Q: An aspartate in a loop of the HTH-type transcriptional regulator SinR, from Bacteroidota, meets an arginine and neighbouring tyrosines of an antibody Fv.

The target is: MLNFAFMDIKIKFGQKVKELRLEKGLSQEAFAHLAELDRTYISSIEKGDRNVSITVIEKIATALDIEITKLFEWKKE

The starting Fv is: VH: QVQLVQSGAEVKKPGASVKVSCKAFGYTFTKYSIHWVRQAPGQGLEWVGWIRIYYGYTTYAQKFQGRVTMTRDTSISTAYMELSRLRSDDTAVYYCARDTVTFGAWDIWGQGTMVTVSS VL: DIQMTQSPSSVSASVGDRVTIACRASESIEDFFNWYQQRPGKAPQLLIYAASTLQSGVPSRFSGSGSGTDFTLTINSLQPEDFATYYCQQHYKLPLTFGGGTKLEIK

Co-folded model of the target and the binder:
Amino acid sequence: MLNFAFMDIKIKFGQKVKELRLEKGLSQEAFAHLAELDRTYISSIEKGDRNVSITVIEKIATALDIEITKLFEWKKE
Amino acid sequence: QVQLVQSGAEVKKPGASVKVSCKAFGYTFTKYSIHWVRQAPGQGLEWVGWIRIYYGYTTYAQKFQGRVTMTRDTSISTAYMELSRLRSDDTAVYYCARDTVTFGAWDIWGQGTMVTVSS
Amino acid sequence: DIQMTQSPSSVSASVGDRVTIACRASESIEDFFNWYQQRPGKAPQLLIYAASTLQSGVPSRFSGSGSGTDFTLTINSLQPEDFATYYCQQHYKLPLTFGGGTKLEIK
């Protein structure tokens, strides 16, 4: 497993979560409320500091009101 | 043309319920949310709650929790707000409004539905 | 809940005047802040979102500024159609809350 590829997945996910949250115009506070997660946990996820469970991923998708697959549509470059 | 068209004015007695409809035209209904906002005569705006159309999840202001139900029927592109156990201070114009892609910024509003609660 | 305090509650002005309306949040809301215009007998319309970004179709004589707790709407060179009630709104925290409104009247 290449070190760069493994390290990027948490960062890529966190950046996508932040992108979609901001596209929806949600503060971290409002988003955390809707996802039923702690705001500091949301901040950590967006920074790429967390290896989130499938259950947390589902909470994120429902809070954003999007298909779960949208969280994995990362920029290809 | 993108628009929201609401049901007509209602006169109710205290203790009754009212159900206001909000029909969407000219856009993909399931891609946006609907908020409900009310305005008592001569007063300001008050947020009642929100329905996320894609999954159907709702969030209500605490003051209405237990008395309001928001639903949608995606087959006819229509959102509903039902307010129960009406009292005189529920008299207001009730608006539905669509979120843009930005939460809390509402670019399209219904024309409003006057609900009058009197004995 | 976040309280939104608008001032003044009403203002009289003439066509061509410059008017400034203030809104203060009871705690920091960053820039999760909007302005709406409501003409008599009509539904509100979005003017400004993200504190300073004009909605499509809004004339450039409208501008918004501020972040955190203190926000301002400025209308340069008032036109007859600008006489309305203006509402601020926060979307930083649920429940969503509005200011009490500022009625702009012709002098």

How should I read its variants?

A: Structures and binding effects alike are model predictions, with no assay behind them. Each round is compared with the reference, the best design so far. Numbering is sequential along each chain; binder residues carry VH or VL, and the rest are SinR's.

Q: Does VH V101S with VL L94Y enhance binding?

A: Yes, predicted binding improves greatly, making this the reference. VL Y94 keeps the leucine's contacts with H33 and L34 and adds A30, plausibly because its ring covers more of that helix. VH 101 only grazes E23 and K24 either way, while a backbone hydrogen bond from VH T102 to E23 replaces one from VH F103 to K24. Neither mutation can take sole credit.

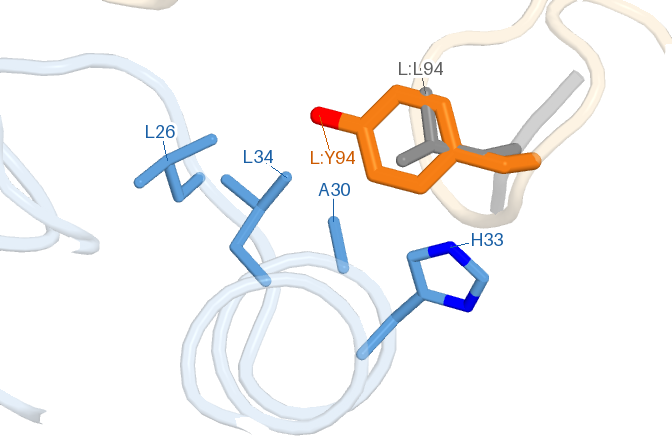
VL L94Y beside A30, H33 and L34, with the old side chain gray, the new orange and the target blue. Dashes in these pictures mark polar contacts in a single prediction; the description keeps to bonds found in a majority of the models.

Q: Does VH R52Y with VL Y92N reduce binding?

A: Yes, sharply, in the prediction. In the reference, VH R52 lies against D65, a favorable charge pairing, and VL Y92 against S27 and E29. The variant cannot be placed reliably, so blaming the lost charge or ring is inference.

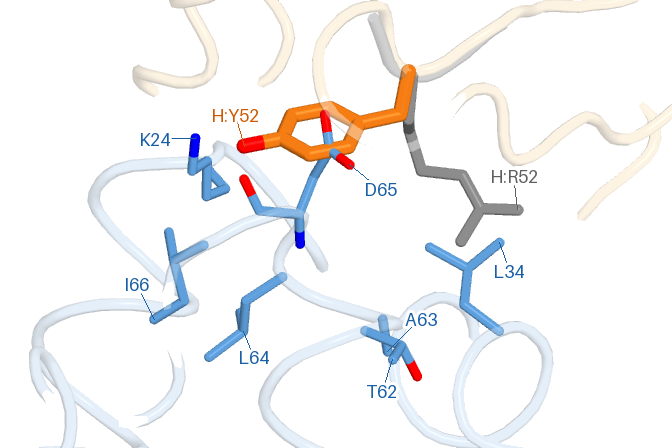
VH R52Y, overlaid on the reference pose near T62, A63 and D65.

Q: Does the VH Y57N, VH S101N variant hold on more tightly?

A: Seemingly not; its modelled grip stays similar, and the reference stands. The pose shifts: VH 57 trades packing on T62 for hydrogen bonds to H33, and VH N101 reaches L34. Contacts with D65 are lost, perhaps cancelling the gains.

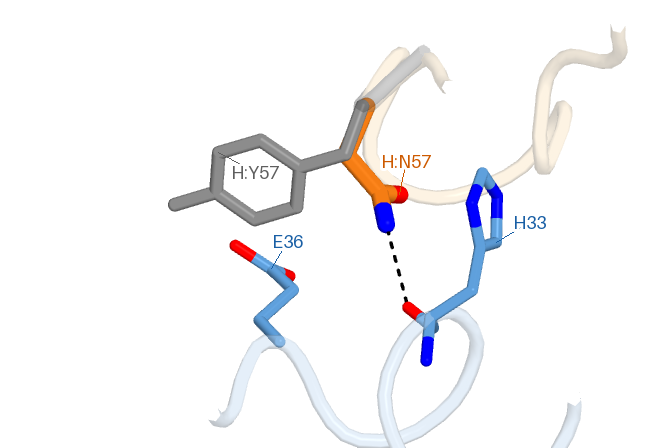
VH Y57N near H33 and E36, with the old binder overlaid on the new pose.

Q: Is VH Y55M with VH G104D a help, a hindrance, or neither?

A: A large predicted hindrance, with no dependable pose. Methionine removes a ring that rests on T62, D65 and I66, and aspartate may crowd the spot where VH G104 skims K24 and G25.

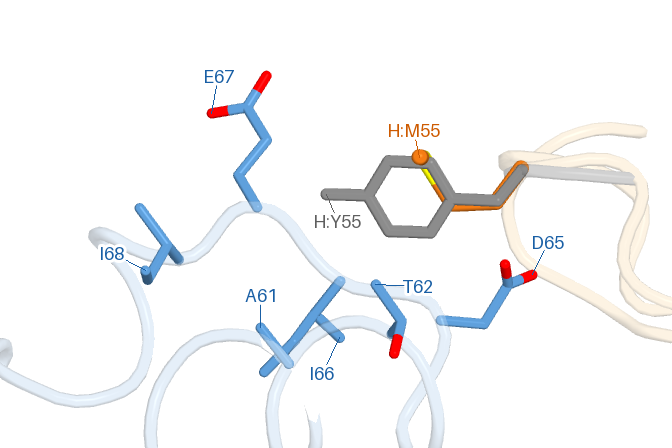
VH Y55M, overlaid on the reference pose near T62, D65 and I66.

Q: Is binding enhanced by VH Y54S with VL F32Y?

A: No, computed binding is much diminished, and the placement is uncertain. Serine probably cannot span D65, I66 and E67 as VH Y54 does. VL F32 sits against the G25 to S27 loop, where an added hydroxyl may not fit.

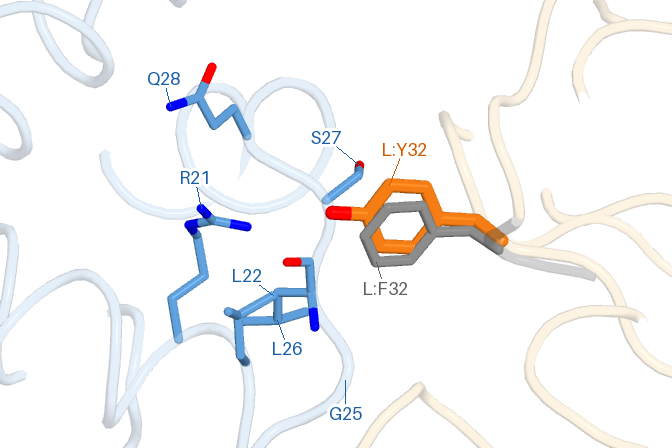
VL F32Y, overlaid on the reference pose near G25, L26 and S27.

Q: Does combining VH Y54F, VH Y57R and VL Y94R enhance binding?

A: No, predicted binding falls steeply, leaving no trustworthy pose. VH Y54 hydrogen-bonds to E67, which a phenylalanine side chain cannot do. The arginines replace rings lying on T62 and on A30, H33 and L34. Any of these could matter.

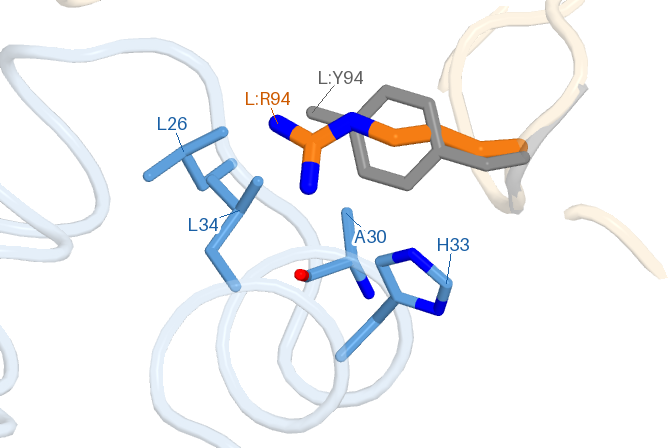
VL Y94R, overlaid on the reference pose near A30, H33 and L34.

Q: Does VH W50S with VL Y94R reduce binding?

A: Yes, heavily, according to the model, which settles on no clear arrangement. Both original rings touch L34, and a small polar side chain and a charged one are probably poor partners for leucine.

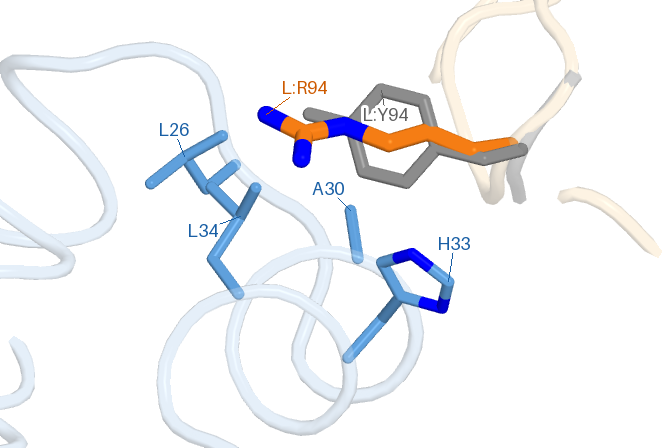
VL Y94R, set on the reference pose beside L26, A30, H33 and L34.

Q: Does VH T59R with VL F32H tighten the hold?

A: Seemingly not; the predicted grip loosens greatly, and the new contacts are unresolved. VH T59 only brushes H33 and L34, so arginine may add unwelcome bulk, while histidine offers G25, L26 and S27 a smaller, more polar ring.

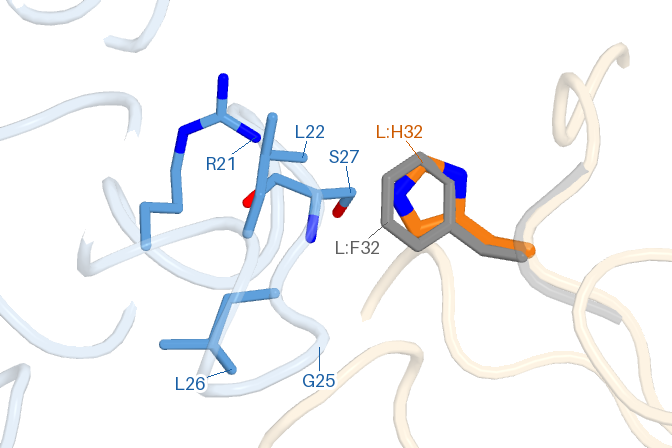
VL F32H, overlaid on the reference pose near G25, L26 and S27.

Q: What is your verdict on VH R52I with VH Y57T?

A: A major hindrance to modelled binding. Short, branched side chains replace the arginine against D65 and the ring against T62. They may lack the reach, though there is no firm pose to confirm it.

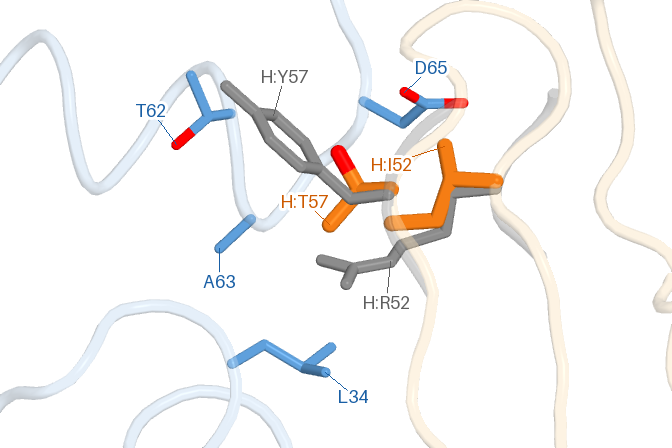
VH R52I and VH Y57T, overlaid on the reference pose near T62 and D65.

Q: Is binding enhanced by VH R52P with VH G56P?

A: No, it is predicted to be diminished. VH P52 still touches D65, but VH 56 loses its faint contact there. Although VH Y55 gains A61, VH Y54 loses its hydrogen bond to E67. The prolines may constrain the loop unfavorably.

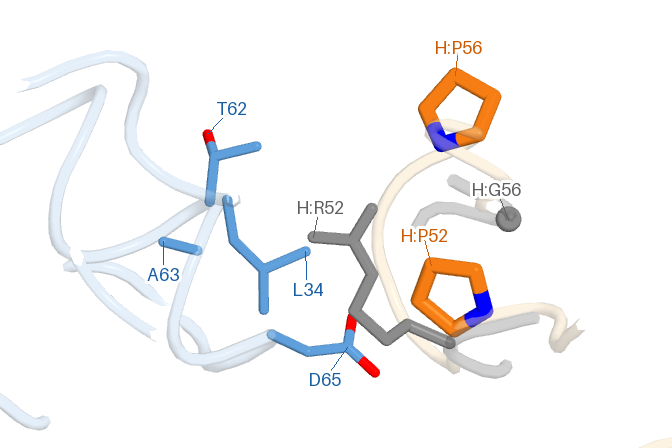
VH R52P and VH G56P near T62, A63 and D65.

Q: Do VL F32Y, VL Y92F and VL Y94N together enhance binding?

A: No, expected binding drops a long way, with no reliable placement. All alter rings lining the stretch from G25 to L34. Asparagine may cover the helix poorly, but the hydroxyls added and removed could also contribute.

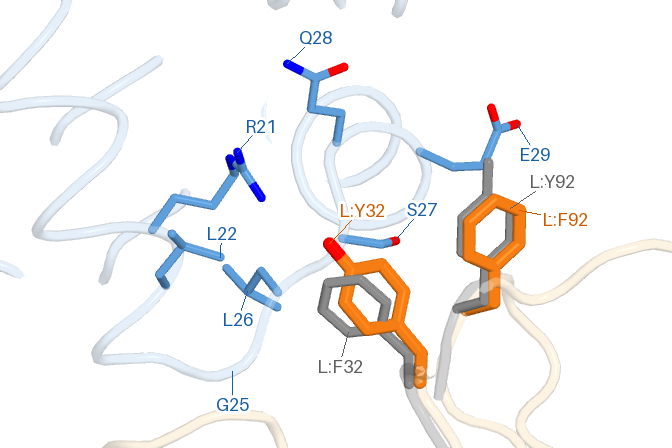
VL F32Y and VL Y92F, overlaid on the reference pose near G25, S27 and E29.

Q: Does VL H91L with VL Y94M reduce binding?

A: Yes, the predicted loss is large. VL H91 hydrogen-bonds to the backbone of G25, whereas leucine merely grazes S27. VL M94 still meets A30, H33 and L34, though perhaps less snugly than a ring.

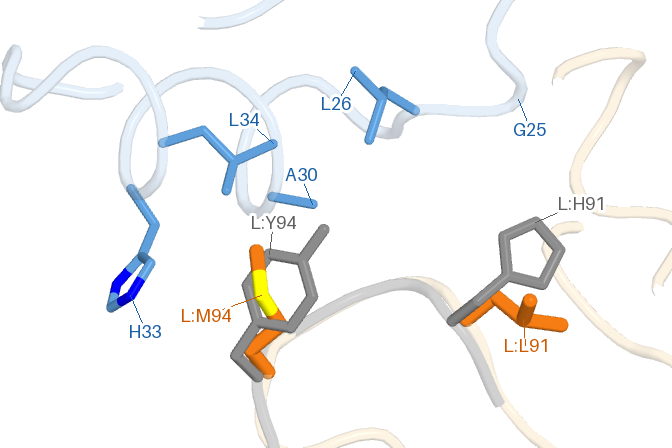
VL H91L and VL Y94M near G25, A30, H33 and L34.

Q: Does the VL F32W, VL Y92V variant hold on more tightly?

A: Seemingly not; its computed grip is far looser and its position unclear. Tryptophan may be too large against G25, L26 and S27, and valine too short to cover S27 and E29.

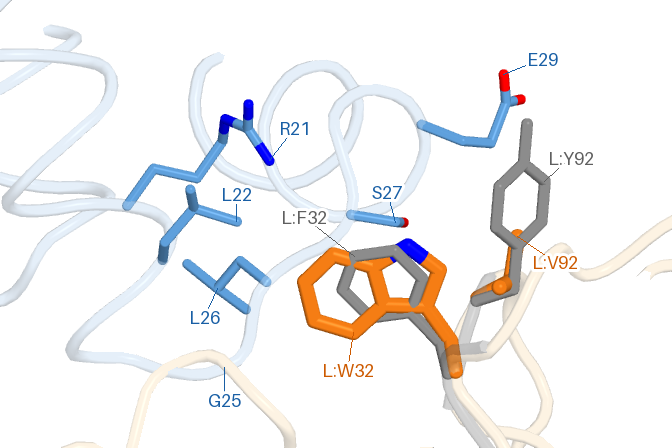
VL F32W and VL Y92V, overlaid on the reference pose near G25, S27 and E29.

Q: Is VH W50Y with VL H91K a help, a hindrance, or neither?

A: A help, by prediction, and this becomes the reference. The mutated positions do not explain it: VH Y50 hardly reaches L34, and VL K91 gives up the hydrogen bond to G25. Elsewhere, VH T102 loses its bond to E23, but VH F103 gains packing there and VH R52 bonds to the backbone of T62, which may compensate.

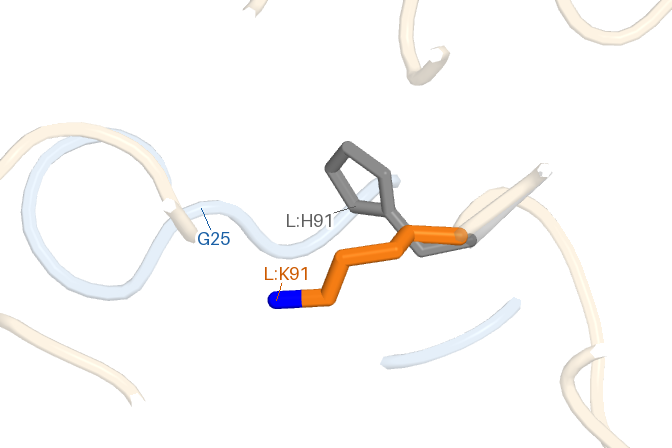
VL H91K beside G25.

Q: Is binding enhanced by VH Y50W, VH I53H and VH F103I?

A: Yes, predicted binding is enhanced, and all are kept. The restored VH W50 rests on L34 again. VH H53 and VH I103 retain their backbone hydrogen bonds to D65 and E23 respectively, though the phenylalanine's packing on L22 and E23 goes. VH R52 adds a bond to the backbone of A63, and VL Y92 to that of A30. The individual contributions cannot be separated.

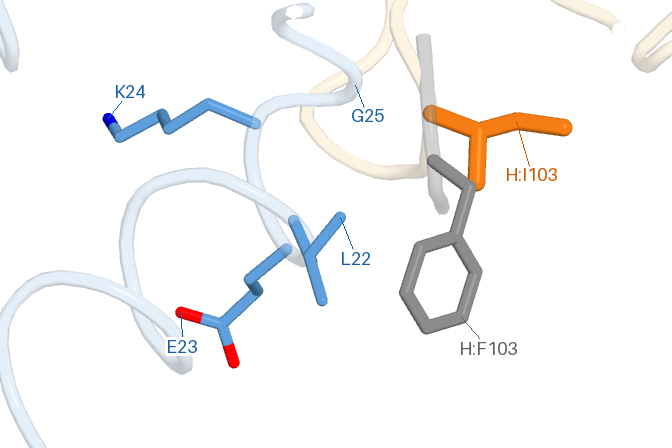
VH F103I near L22, E23, K24 and G25.

Q: Which design ranks highest overall?

A: That one, far ahead of the start in predicted binding. It carries VH I53H, VH V101S, VH F103I, VL H91K and VL L94Y.

Its sequence is: VH: QVQLVQSGAEVKKPGASVKVSCKAFGYTFTKYSIHWVRQAPGQGLEWVGWIRHYYGYTTYAQKFQGRVTMTRDTSISTAYMELSRLRSDDTAVYYCARDTSTIGAWDIWGQGTMVTVSS VL: DIQMTQSPSSVSASVGDRVTIACRASESIEDFFNWYQQRPGKAPQLLIYAASTLQSGVPSRFSGSGSGTDFTLTINSLQPEDFATYYCQQKYKYPLTFGGGTKLEIK

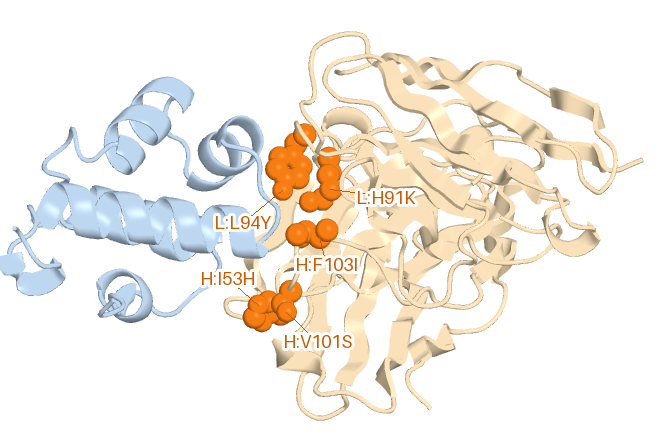
The final complex, with SinR pale blue, the Fv pale orange and side chains that differ from the start as orange spheres.

Q: What does SinR want from a binder?

A: Around D65, the predictions favor backbone hydrogen bonds from VH 53 to VH 55, arginine at VH 52 reaching the backbone of T62 and A63, and tyrosines at VH 54, VH 55 and VH 57 covering T62 and D65 to E67. From G25 to L34 they favor aromatic rings: VL F32, VL Y92, VL Y94 and VH W50. VH 103 holds E23 through its backbone and seems not to need a ring, and VL 91 accepts lysine.

Variants that shorten VH R52, put prolines in its loop, replace VL F32 or VL Y92, or remove the ring at VL 94 all fare worse in the predictions. Those mutations always come with others, so each warning is provisional.